A protein surface rich in leucine offers a partner plenty of hydrocarbon to bury but few directional bonds to hold it in register. That was the problem posed by this largely helical site on the PucR C-terminal helix-turn-helix domain-containing protein from Geodermatophilaceae. All structures and effects described here came from calculation, with none measured in the laboratory.

Target: MLLDTLAAFLAADGSPTRAADELCCHRNTVMHRLRRIESLTGHEVTDPRARLLWHLALLGTRALCPHRGPA

Starting binder: SKKEKIKKKVKKKLKPYKDEFKKLKKKLKKAEEADDEEKVEEAKLLIYGLLFTQAEELLDENPELEENLDDVAEIVDEELAKIQ

The 84-residue minibinder, which served as the first baseline, met the target through its second and third helices. The second lay along the target's Leu2, Leu3, Leu40, His43 and Leu53 to Leu58, while the third reached Arg49, Leu56, Leu59 and Gly60.

K44M+A55I was predicted to bind better and became the baseline. Both edits lay in the binder's second helix. Met44 kept the lysine's contact with target Leu3, though not with Leu64. Where Ala55 had reached only target Leu56, Ile55 also met Leu53 and Ala57. Removing a charge and adding hydrocarbon plausibly suited these nonpolar neighbors, although the two effects could not be separated.

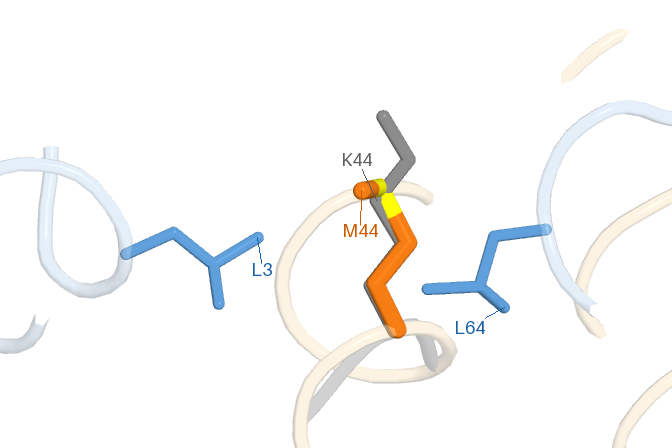
K44M beside Leu3 and Leu64, with the old side chain in gray, the new one in orange and target residues in blue. Each close-up shows one of several predicted models, with close polar atoms joined by dashes; the text follows the consensus of the predictions, so the two can differ.

With E32D+E41A, the modelled interaction got much weaker. The binder's Glu41 had hydrogen-bonded to the backbone of target Leu2 and Leu3, whereas alanine merely rested against Leu3. Asp32, in the first helix, found target His67 and Arg68, but the binder moved and shed other contacts. Glu41 may therefore have fixed the register.

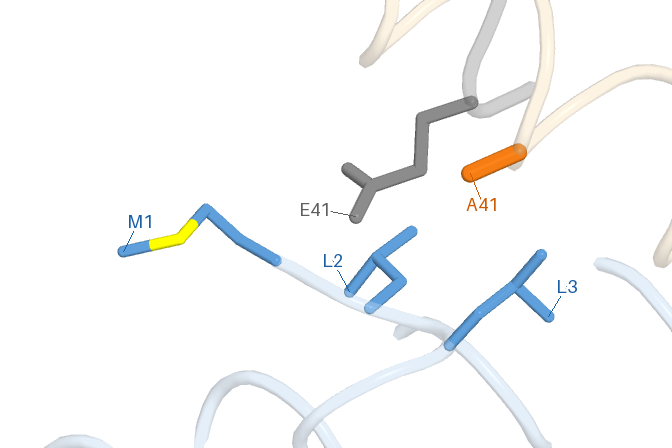
E41A beside target Met1, Leu2 and Leu3.

L45K+Y48F scored far below the baseline and yielded no reliable binding arrangement. The binder's Leu45 had nestled among target Leu2, Leu3, Ile37 and Leu40, and Tyr48 against Leu3, Trp54 and Leu58. Burying a charge in the first cluster was probably costly, though the lost hydroxyl may also have mattered.

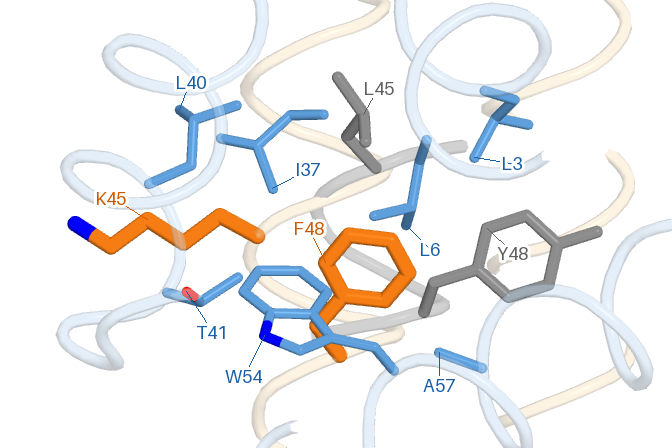
L45K and Y48F with target Leu3, Ile37, Leu40 and Trp54.

The predicted effect of M44W+I47Y was negative. Trp44 added target Leu64 and Pro66 to the methionine's Leu3 contact, and Tyr47 added Thr61 to the isoleucine's Leu64. However, the binder's Leu45 and Leu46 lost target Leu40, suggesting that the larger rings disturbed the fit farther along the helix.

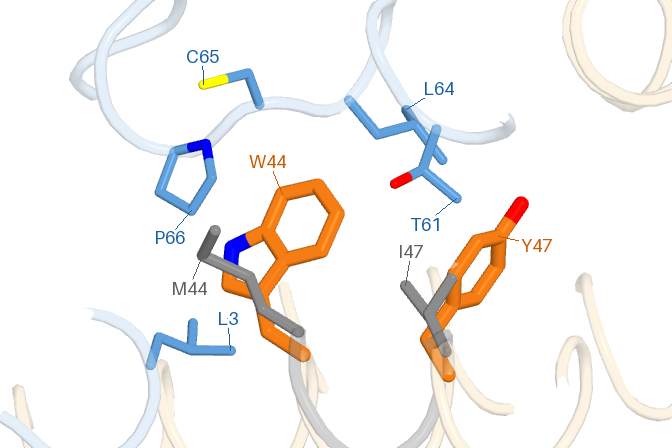
M44W and I47Y near target Leu3, Thr61, Leu64 and Pro66.

F52R+L59F was predicted to destabilize the complex. Arg52 retained the phenylalanine's contacts with target His43, Ala50, Leu53 and Trp54, and added hydrogen bonds to His43 and the Glu44 backbone. Phe59 sat against target Leu53 and Leu56, which the leucine had only grazed. The new bonds perhaps failed to repay the removal of water from a charged group.

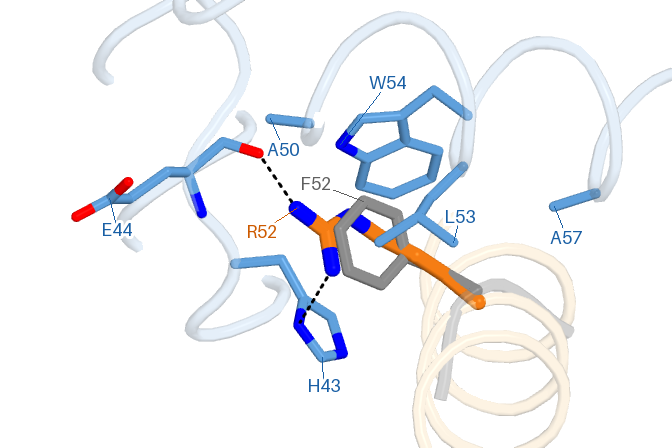
F52R among target His43, Glu44, Ala50, Leu53 and Trp54.

Y48F+L51F was predicted to bind much worse. Phe48 kept the tyrosine's partners and added target Thr61, while Phe51 met Ala57 as the leucine had. Yet the binder's Ile55 and Leu69 lost target Leu56, and its Glu56 came near the like-charged target Asp47. A ring at 51 may have been too bulky for the helix to seat properly.

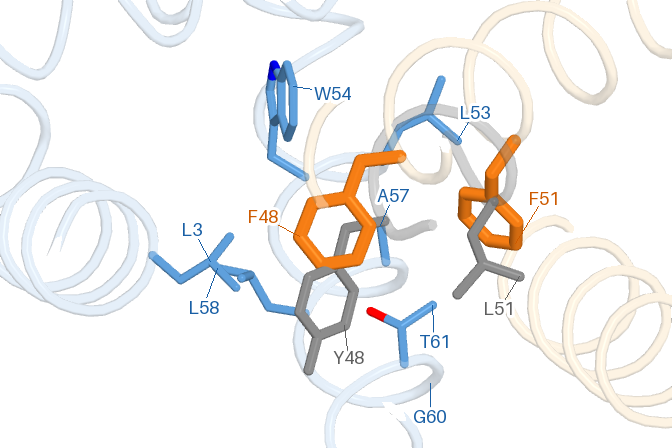
Y48F and L51F near target Leu3, Trp54, Ala57 and Thr61.

Y48A+L51F also made the modelled interaction far weaker. Of the tyrosine's partners on the target, Ala48 kept only Trp54, while Phe51 spread from Ala57 to Gly60 and Thr61. That wider footprint apparently could not replace the contacts with Leu3 and Leu58.

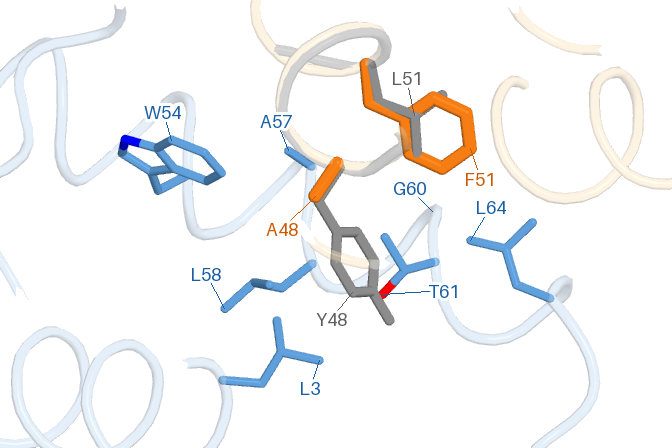
Y48A and L51F with target Leu3, Trp54, Ala57, Leu58 and Gly60.

For E41W+L45D the predicted effect was strongly negative, and no dependable model of the complex emerged. Tryptophan removed the carboxylate that had bound the backbone of target Leu2 and Leu3, while aspartate put a charge where leucine had met Ile37 and Leu40. Either edit could have been responsible.

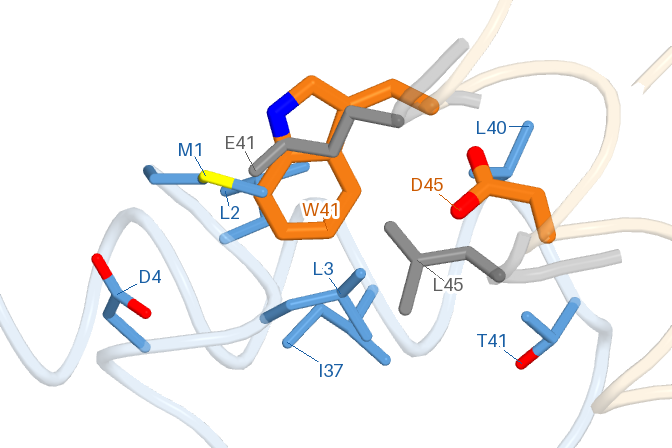
E41W and L45D, overlaid on the baseline's pose, near target Leu2, Leu3, Ile37 and Leu40.

E42W+E56D fell far below the baseline. Trp42 touched target Leu40, as the glutamate had, and Asp56 kept target Leu53 while gaining a salt bridge to Arg49. These contacts did not explain the loss.

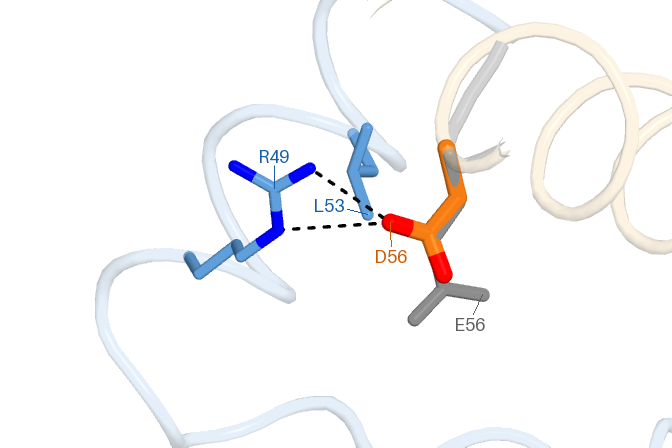
E56D beside target Arg49 and Leu53.

L46M+L69E left predicted binding essentially unchanged, and the baseline was retained. Met46 only brushed target Leu40, which the leucine had contacted fully. In the third helix, Glu69 preserved the leucine's contacts with target Leu52 and Leu56, perhaps because its methylenes could lie against them while the charge stayed in water.

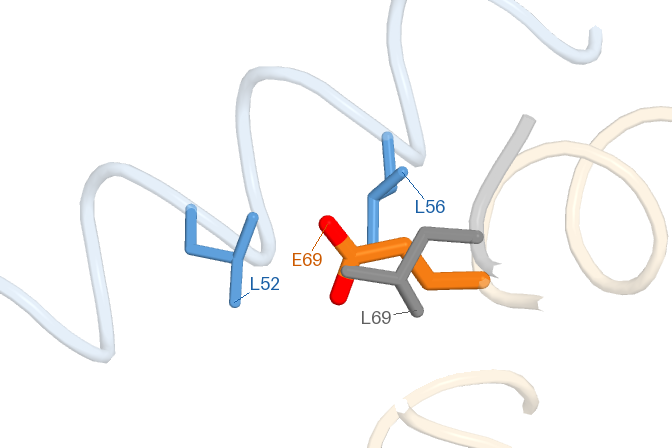
L69E beside target Leu52 and Leu56.

F52D+A73V was predicted to destabilize the complex severely. Asp52 hydrogen-bonded to target His43 but lost the phenylalanine's contact with Trp54, and Val73 exchanged the alanine's contact with target Leu59 for a glancing one with Leu56. The binder was displaced, and its Glu66 lost a salt bridge to target Arg49. As with arginine, a charge at 52 seemed a poor substitute for a nonpolar ring.

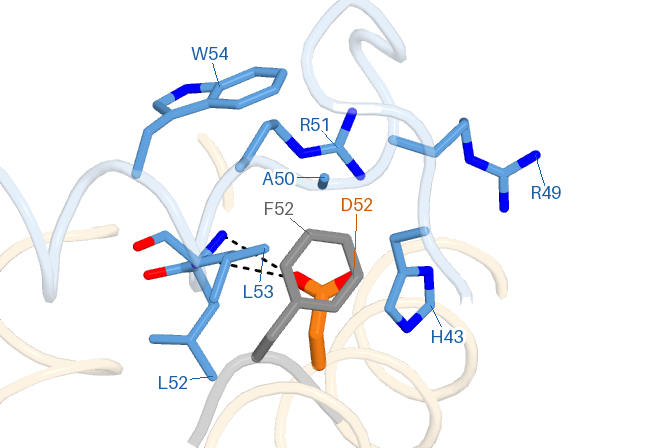
F52D near target His43, Ala50, Leu53 and Trp54.

The modelled interaction weakened with Y48A+L69A. Ala48 merely skimmed target Trp54 and Leu58 and no longer reached Leu3, while Ala69 kept Leu56 but lost Leu52. Space vacated by the tyrosine was a likely cost. The decline was milder than when Y48A accompanied L51F, adding to the suspicion against Phe51.

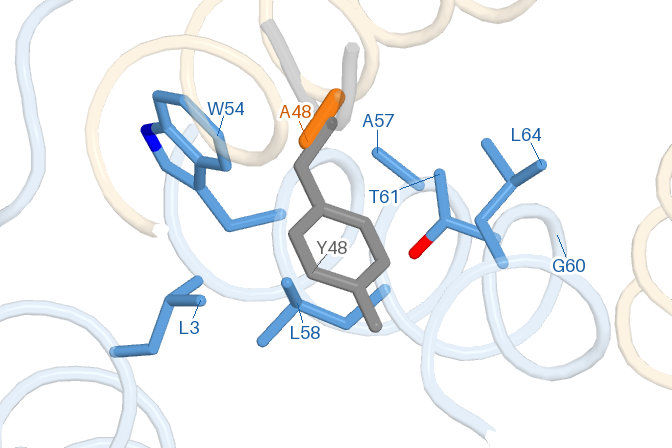
Y48A facing target Leu3, Trp54, Ala57, Leu58 and Thr61.

L45A+T53N was predicted to bind worse. Ala45 made only faint contact with the target's Leu3 and Leu40 and none with Leu2 or Ile37, probably leaving the leucine's niche underfilled. Asn53 preserved the threonine's hydrogen bond to target His43, but the backbone bond from the binder's Gly49 to that histidine disappeared.

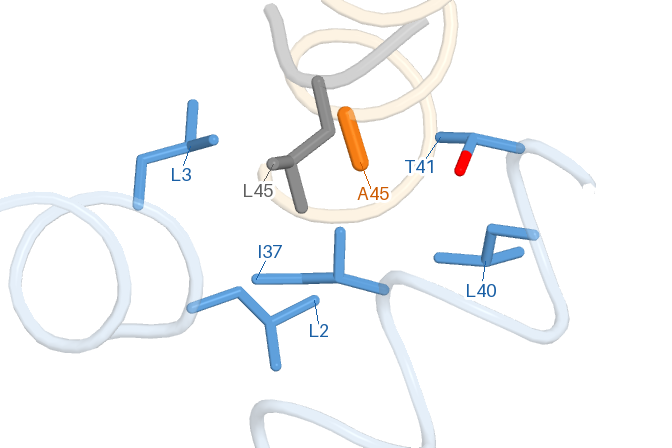
L45A facing target Leu2, Leu3, Ile37 and Leu40.

L69A+D70M scored above the baseline and replaced it. Ala69 gave up target Leu52 and most of the contact with Leu56. Asp70 had had no consistent partner, whereas Met70 lay against target Leu59, and the binder's Ala73 turned from Leu59 to Leu56. A flexible nonpolar chain plausibly suited this leucine surface, although D70M was never tested alone.

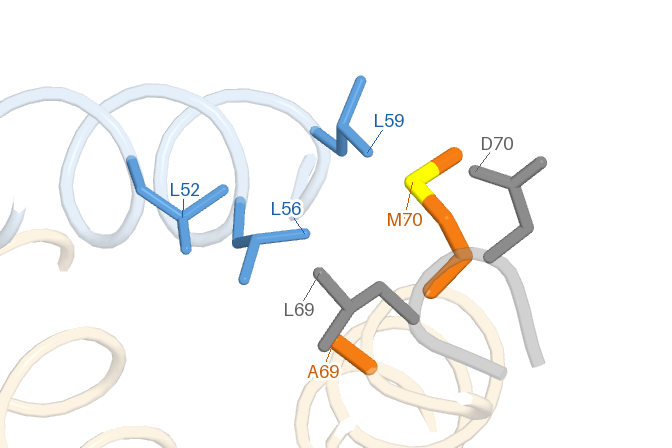
L69A and D70M with target Leu52, Leu56 and Leu59.

Y48K+L51A was predicted to stabilize the complex further and was carried forward. Lys48 kept the tyrosine's contacts with target Leu3 and Leu58, gave up Ala57 and Leu64, and hydrogen-bonded to Thr61 and the Cys65 backbone. Ala51 kept target Ala57 but lost Gly60, and the binder's Lys25 gained a bond to the target's Leu64 backbone. Lysine apparently supplied both a hydrocarbon stem and a polar tip with partners, while the smaller neighbor may have allowed a closer approach.

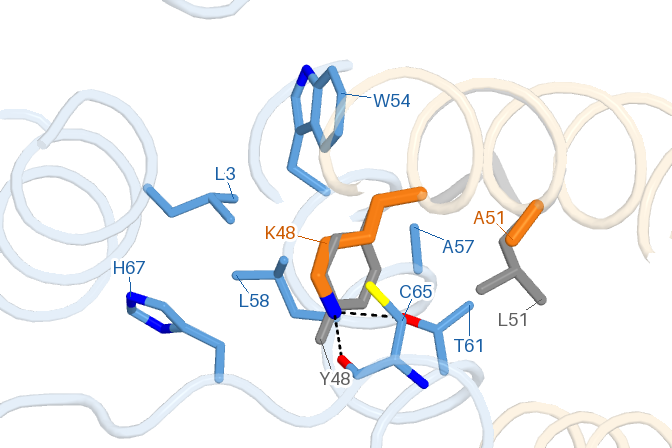
Y48K and L51A near target Leu3, Ala57, Leu58, Thr61 and Cys65.

L45K+V76F had a strongly negative predicted effect, with no trustworthy placement of the binder. Lysine again replaced the leucine that met target Leu2, Leu3, Ile37 and Leu40, while phenylalanine added bulk where valine had rested on target Gly60. All three designs with a charge at 45 lost a defined pose, which implicated that position, though each carried a second edit.

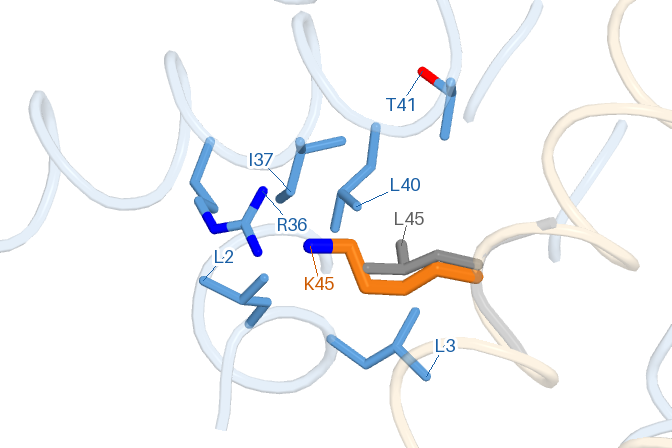
L45K, overlaid on the baseline's pose, among target Leu2, Leu3, Ile37 and Leu40.

The best design thus carried K44M+Y48K+L51A+A55I+L69A+D70M. It scored far above the starting binder, and its interface was modelled with confidence.

Final binder: SKKEKIKKKVKKKLKPYKDEFKKLKKKLKKAEEADDEEKVEEAMLLIKGLAFTQIEELLDENPELEENAMDVAEIVDEELAKIQ

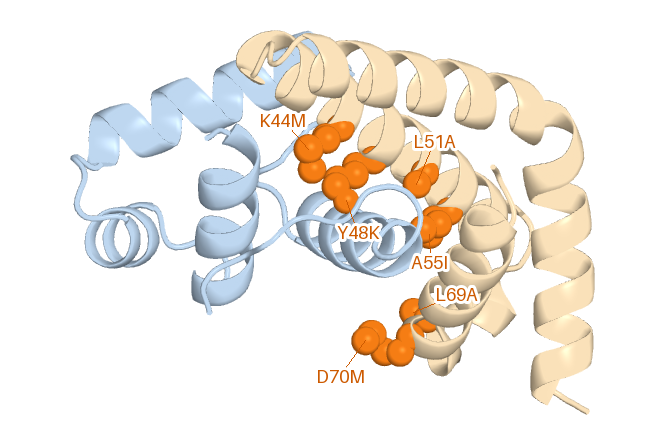
The final complex, with the target in pale blue, the binder in pale orange and side chains that differ from the start as orange spheres.

The predictions favored a nonpolar core held in register by a few polar groups, with the caveat that every edit was tested in a pair. The core comprised binder Leu45 in the target's Leu2, Leu3, Ile37 and Leu40 cluster, and binder Phe52 against His43, Ala50, Leu53 and Trp54. Medium-sized nonpolar chains at binder positions 44, 55 and 70 extended it over target Leu3, Leu56 and Leu59. Polar support came from binder Glu41 on the backbone of target Leu2 and Leu3, and from a long chain with a hydrogen-bonding tip at 48, reaching target Thr61 and Cys65. Binder Gly49 and Thr53 bonded to target His43 in the best design, and binder Asp60 and Glu66 paired with target Arg49. Alanine sufficed at binder positions 51 and 69. The predictions argued against charge at 45 or 52, alanine at 41, 45 or 48, and an aromatic ring at 51, and gave no support to added bulk at 42, 44 and 47.